A tryptophan stood out from a helix of the target, a CARD domain-containing protein from Cichlidae, and met a lysine and a glutamate of the starting design, a three-helix minibinder of 78 residues.

Target sequence: TASQQEKLQSRTDFVWRVSKEILTQLLEALVTDRVLNDLEKASIVEGNLVTADKARDLIDTVKKKGGTASRIMIRHLQTIDPTLSSELHLSFEPSINGRRWMDR

Starting design: SLLSPEEAIEAFFEIFERALREFAEDPDADPDEALREVRREMEEVLRQSEDPEAVRESAEKLAEAASFLLPLMDLRRV

Here is the predicted structure of the unmutated complex.
């Protein structure tokens, strides 16, 4: 129905917003740990319009700083992973209907 | 036959969730290939949809989320 469609569309918007929040949390953690400074954070955020490009720019920037910086980033991402699971769990409630379409 | 808007959006979620889960479980998975598969599967759902234009934005939002999350998940495996 239109109400069910709107509810599902709100869930897609929520997932989309949560994915952008994860980037924000990761950037803030890396500034706190001095892996990035505020100028580098701003360059990543404001120098890329597309979220995927922001993620790649972040990864490239941290890799250039060396192995210790990379391990710090990975550690923060692993910490964020429980948050990702929690924020998305409502979106992944089992649905028999979604699986059926693949039989066509 | 054709998928209702609700069924299409549910299929988009199934595609998105499965892509993330399978990527996390396969240490050799390439995030660019995983994203291309997500987009291909979402286009297939759109082709089977009663009203593709009514649900296209939902597919694009989930694909964009995947385009961000998959590269970050790849980093976790390094």
């Amino acid at each position: 129905t239109a109400s069910q469609q709107e509810k599902l569309q709100s869930r897609t918007d929520f997932v989309w917003r949560v994915s952008k929040e994860i980037l924000t949390q990761l950037l803030e953690a890396l500034v706190t740990d001095r892996v990035l400074n505020d100028l580098e954070k701003a360059s990543i955020v404001e120098g890329n319009l597309v979220t995927a490009d922001k993620a790649r720019d972040l990864i490239d920037t941290v890799k250039k700083k060396g192995g210790t910086a990379s391990r710090i980033m990975i550690r923060h991402l692993q910490t964020i992973d429980p948050t990702l699971s929690s924020e998305l769990h409502l979106s992944f409630e089992p649905s028999i209907n979604g699986r059926r379409w693949m039989d066509r | 036959s054709l998928l209702s808007p609700e069924e299409a959006i549910e299929a988009f979620f199934e595609i998105f969730e499965r892509a993330l889960r399978e990527f996390a479980e396969d240490p050799d998975a390439d995030p660019d290939e995983a994203l291309r598969e997500v987009r291909r599967e979402m286009e297939e759902v759109l082709r089977q949809s009663e009203d593709p234009e009514a649900v296209r934005e939902s597919a694009e939002k989930l694909a964009e989320a995947a385009s961000f999350l998959l590269p970050l998940m790849d980093l976790r495996r390094v």

Nobody measured binding, and every structure and effect described here was computed.

That tryptophan was the target's W16. The binder's third helix ran past it toward a hydrophobic patch around target I59, M73 and I74, while the first helix lay along target L8 and T12. The first and second helices also touched W101 in the target's tail. All swaps were made in the binder.

Note on L to Y at position 3, A to I at position 65 and R to W at position 76: predicted binding went down sharply. In the start, R76 had formed a salt bridge with target D81, L3 had grazed target R104, and A65 had sat just within reach of target V15, W16 and S19. The variant could not be placed reliably on the target. Crowding by the larger side chains was plausible, but no single swap could be blamed.

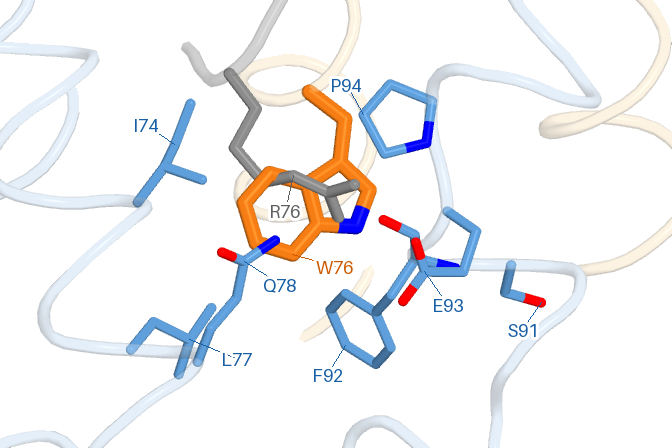
R to W at position 76, with the old side chain gray, the new one orange and target residues, including L77, Q78 and F92, blue. Dashes in these pictures mark polar contacts in a single prediction; a bond that most other predictions lack is treated as absent in the text.

The likely effect of R to L at position 76 was that predicted binding got neither stronger nor weaker. Leucine gave up the salt bridge to target D81, kept target L77 and reached target F92. The binder shifted, its F16 and E17 leaving F92 as its L20 and L69 met target L90, so new hydrophobic contacts may have offset the losses. The start remained the running best.

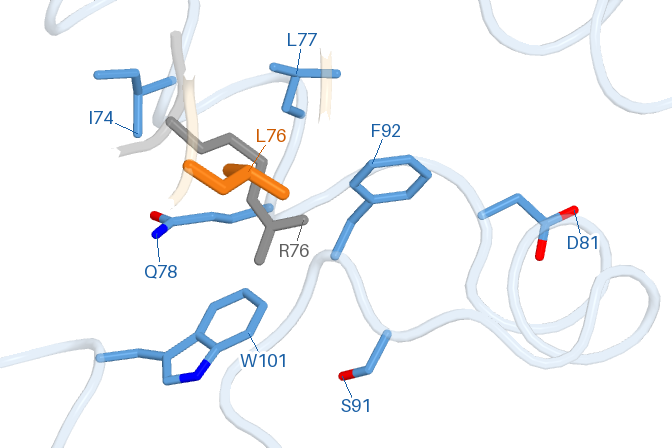
R to L at position 76, with target L77, D81 and F92.

Applied to the start, V to Q at position 78 was predicted to be beneficial for binding. Valine, at the binder's very end, had only brushed target I74, and glutamine found no lasting partner. A polar residue generally suits an exposed terminus, but the contacts did not explain the gain. This variant became the running best.

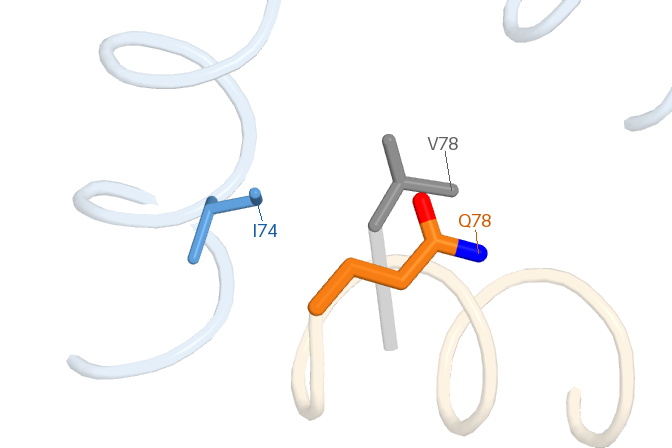
V to Q at position 78, with target I74.

Note on F to D at position 13, K to I at position 61 and F to I at position 68: predicted binding fell steeply. F13 had rested against target L8, R11 and T12, K61 had paired with target D13 while lying on W16, and F68 had covered target S19 and L23. No dependable model of the complex emerged. Removing both rings and the charge pair together probably cost too much, though their shares could not be separated.

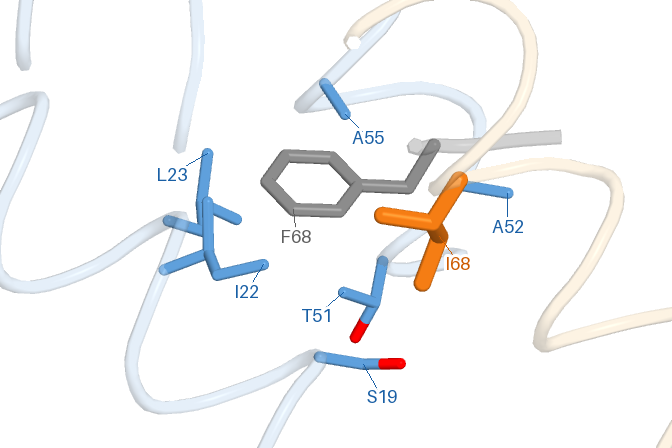
F to I at position 68, with target S19, I22 and L23.

The predicted effect of L to R at position 69 was weaker binding. Leucine had sat against target L84, whereas arginine only skimmed L84 and nearby L88, and binder R76 stopped packing against target D81. In this setting, a hydrophobic contact seemed to have been traded for a charge with no polar partner. The swap was set aside.

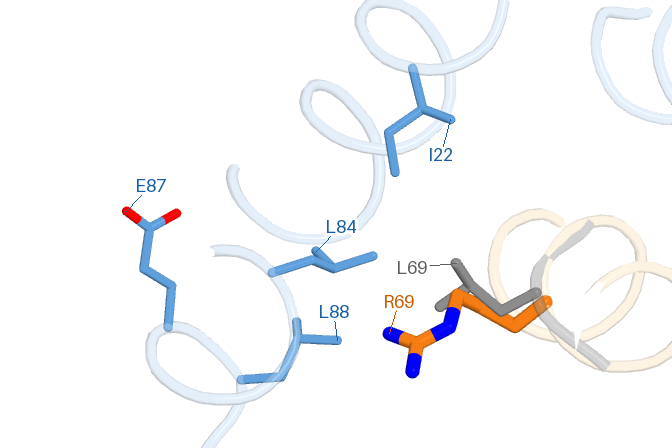
L to R at position 69, with target L84, E87 and L88.

Applied to the running best, L to F at position 75 was predicted to be highly beneficial for binding. Leucine had touched target M73, I74 and L77. Phenylalanine kept M73 and I74 and extended to target I59, K63 and S70, suggesting that the broad ring filled this largely hydrophobic patch between helices more completely. The swap was carried forward with binder Q78.

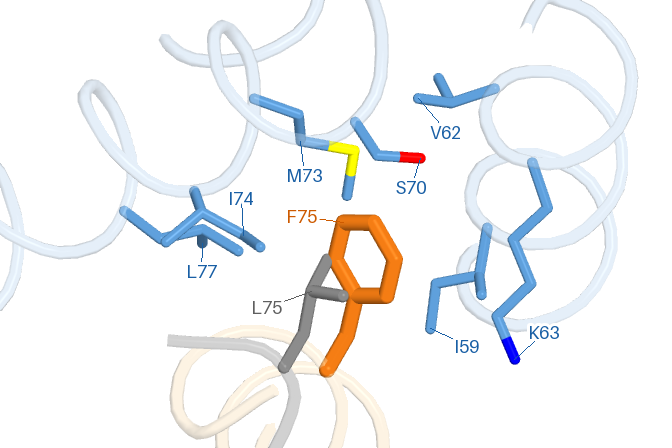
L to F at position 75, with target I59, K63, S70, M73 and I74.

The expected effect of S to W at position 67 was that binding got weaker. Serine had scarcely reached target A52, while tryptophan spread across target V50, A52 and R56. However, binder E64 lost its hydrogen bond and packing with target T51, and binder R76 loosened against target D81. The bulk may have disturbed better interactions than it added, and the running best stood.

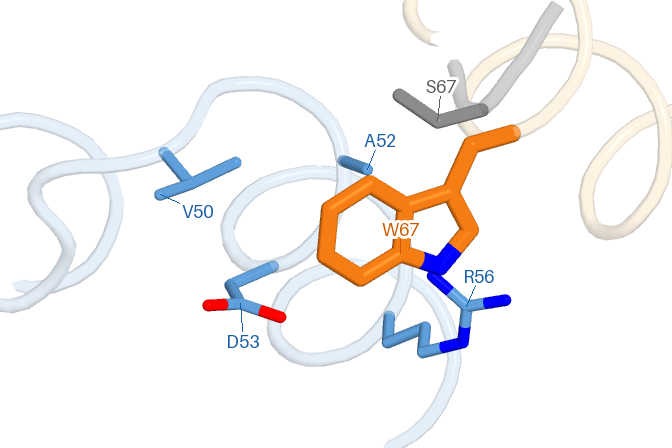
S to W at position 67, with target V50, A52 and R56.

Note on E to K at position 14: predicted binding stayed put. Glutamate had leaned on target R100, and lysine held no regular contact. Binder V45 left target W101 while binder P71 met target R56. Tolerance of a reversed charge suggested that the R100 contact contributed little. The swap was not kept.

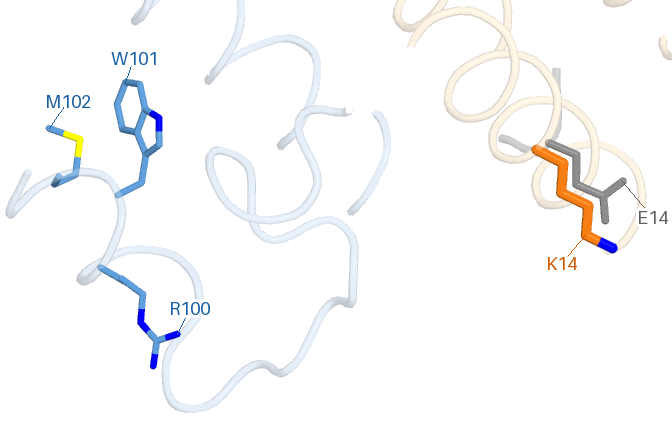
E to K at position 14, with target R100, W101 and M102.

The predicted effect of E to F at position 6, I to M at position 15 and K to E at position 61 was much weaker binding. F6 kept target Q4 and L8 but lost the hydrogen bond to the backbone of target T1, and M15 lost a faint contact with target W101. Position 61 went from a salt bridge with target D13 to a like charge beside it, and binder E64 lost its hydrogen bond to target W16. Repulsion was a reasonable suspect, although this discarded variant did not isolate it.

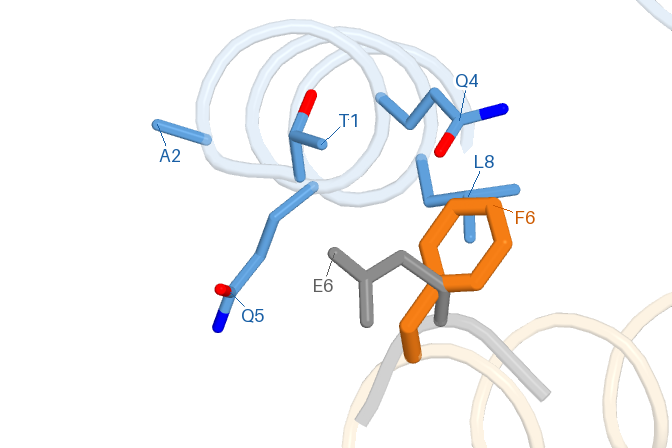
E to F at position 6, with target T1, Q4 and L8.

Applied alone, E to D at position 6 was predicted to be detrimental to binding. Aspartate still touched target Q4 and L8, but lost target Q5 and the hydrogen bond to the T1 backbone. Binder L69 also slipped off target L84. Since the charge was unchanged, glutamate's extra reach probably mattered, and E6 stayed.

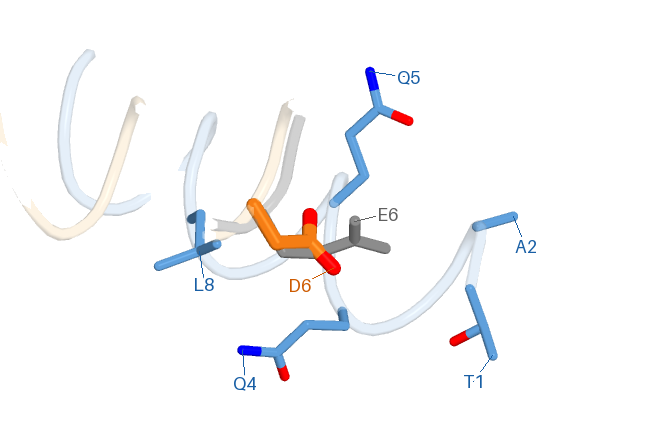
E to D at position 6, with target T1, Q4, Q5 and L8.

Note on E to Y at position 37, Q to M at position 48 and S to T at position 58: predicted binding went down a long way. Y37 exchanged a salt bridge with target R104 for contact with target W101, M48 lost a light touch on W101, and T58 met target T12 as serine had. Binder E22 and F23 engaged the target's tail, while binder P5, E6 and A11 lost contacts. That rearrangement may have been the cost, and none of the swaps was retained.

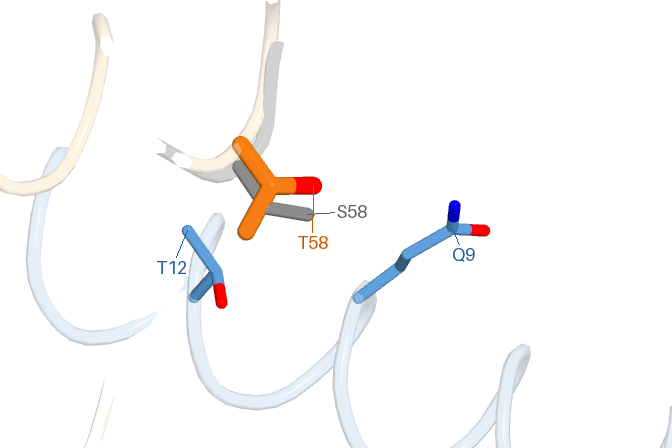
S to T at position 58, with target Q9 and T12.

The computed effect of E to D at position 64 was that binding got stronger. Both acids formed hydrogen bonds with target W16 and T51 and a salt bridge with target K20, so the contacts did not account for the difference. Perhaps the shorter chain gave up less freedom in holding them. D64 joined Q78 and F75 in the running best.

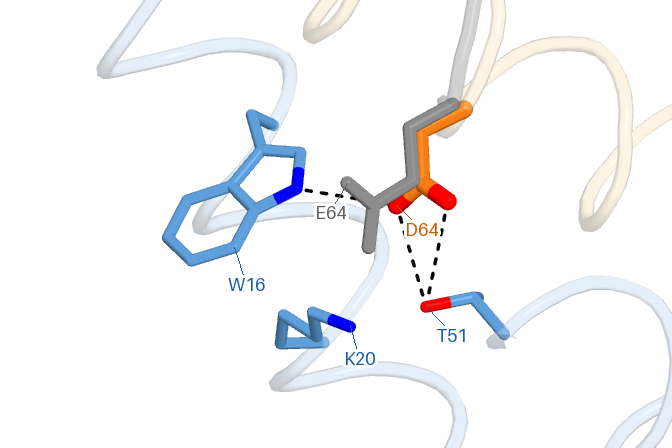
E to D at position 64, with target W16, K20 and T51.

Applied together, S to P at position 1, K to R at position 61 and P to Y at position 71 were predicted to be severely detrimental to binding. R61 preserved lysine's contacts with target D13 and W16, and Y71 settled against target R56, which proline had hardly reached. P1 lost a backbone hydrogen bond to target R104, binder E7 lost its salt bridge there, and binder A11 and V45 left target W101. A looser hold on the tail may have explained the drop, and the running best was unchanged.

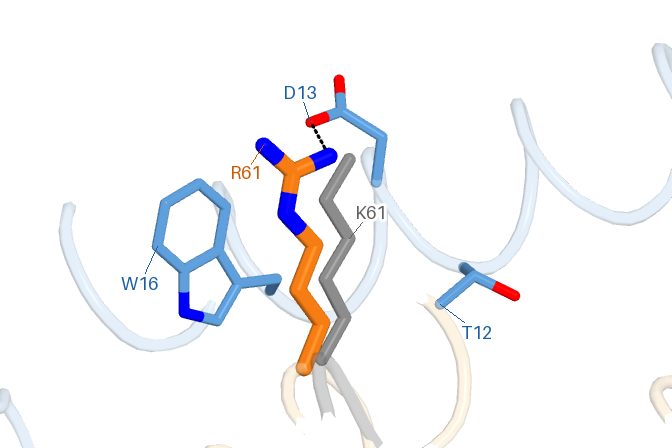
K to R at position 61, with target T12, D13 and W16.

Note on P to R at position 71: predicted binding went down. Arginine lay against target R56 more closely than proline had, but binder D32 lost its salt bridge to R56, and binder D64 lost its salt bridge to target K20 and hydrogen bond to target T51. The new contact apparently did not repay those losses, so the variant was dropped.

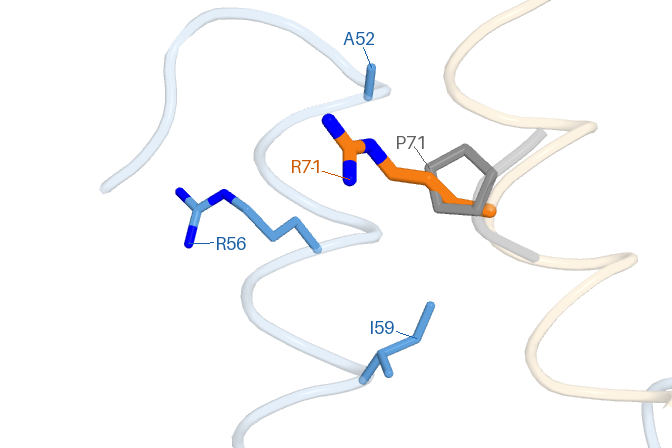
P to R at position 71, with target A52, R56 and I59.

The expected effect of F to Q at position 16 was weaker binding. The ring had covered target V15, which glutamine only grazed. Salt bridges from binder E7 to target R104 and from binder R76 to target D81 also disappeared, despite added contacts near target L77. The valine probably needed a nonpolar partner, and F16 stayed.

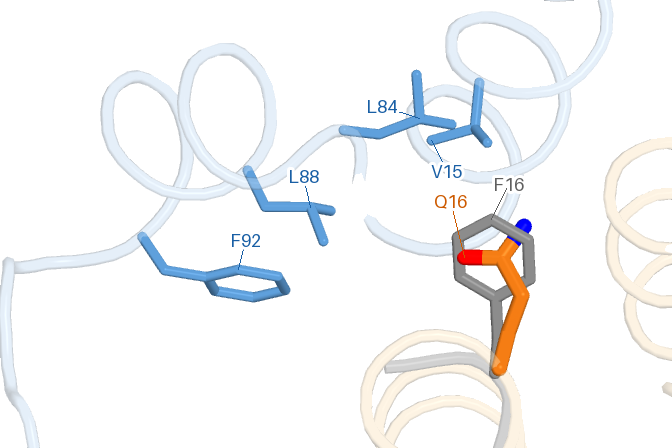
F to Q at position 16, with target V15, L88 and F92.

Applied together, S to G at position 67, L to R at position 69 and P to R at position 71 were predicted to be beneficial for binding. G67 eased off target A52. R69 kept contact with target L84 and added a hydrogen bond to target S19. R71 bonded to the A52 backbone and formed a salt bridge with target D53, despite the like charge of target R56 nearby. Binder D64 lost target K20 but bonded to the backbone of target T51 and A52.

Each arginine had done worse alone, without these polar partners. Glycine may have made room for the helix to settle differently, but it was never tried by itself. All three swaps entered the running best.

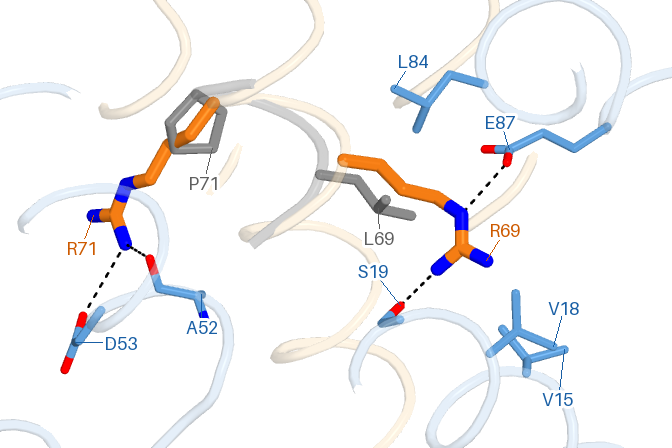
L to R at position 69 and P to R at position 71, with target S19, A52, D53 and L84.

Note on E to I at position 14, R to W at position 21 and D to L at position 64: predicted binding dropped heavily. I14 still touched target W101 but lost the hydrogen bond to its backbone, and W21 removed a like charge near target R100 without finding a contact. L64 stayed against target W16 but could not replace aspartate's hydrogen bonds to W16, T51 and A52. Losing that network was a plausible cause, though the other swaps could have contributed, and the variant was not kept.

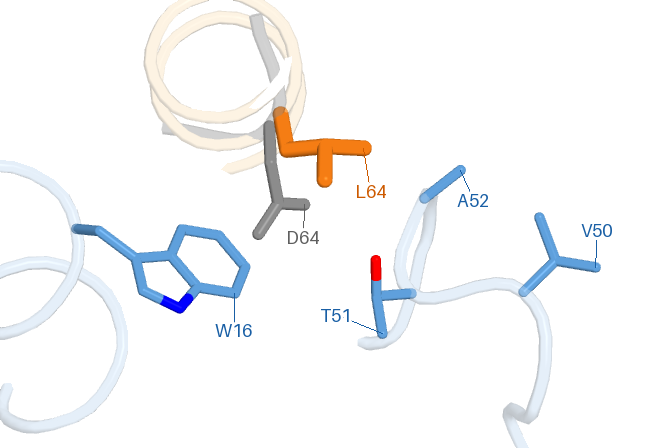
D to L at position 64, with target W16, V50, T51 and A52.

The best design overall carried D64, G67, R69, R71, F75 and Q78. It ranked far above the start in predicted binding, and its interface was modelled with confidence.

Final design: SLLSPEEAIEAFFEIFERALREFAEDPDADPDEALREVRREMEEVLRQSEDPEAVRESAEKLADAAGFRLRLMDFRRQ

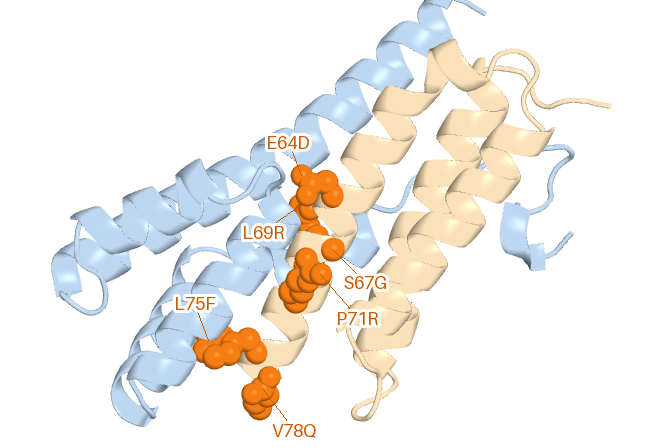
The whole final complex, with the target pale blue, the binder pale orange and the side chains that differ from the start as orange spheres.

Among single swaps, the predictions most strongly favored phenylalanine at binder position 75, in the patch around target I59, M73 and I74. They also favored a short acid at 64 beside target W16, a longer acid at 6 reaching target T1, a hydrophobic ring at 16 over target V15, and glutamine at the binder's end. Support for aromatic residues at 13 and 68, a positive charge at 61 facing target D13, and continued contact with target W101 was less direct, resting on the modelled interface and on combined swaps. Arginines at 69 and 71 were favored only as a set with glycine at 67, while positions 14 and 76 each tolerated a change of charge. The predictions argued against great bulk at 67, a shortened acid at 6, a polar residue at 16 and, less certainly, an acid at 61 or a nonpolar side chain at 64.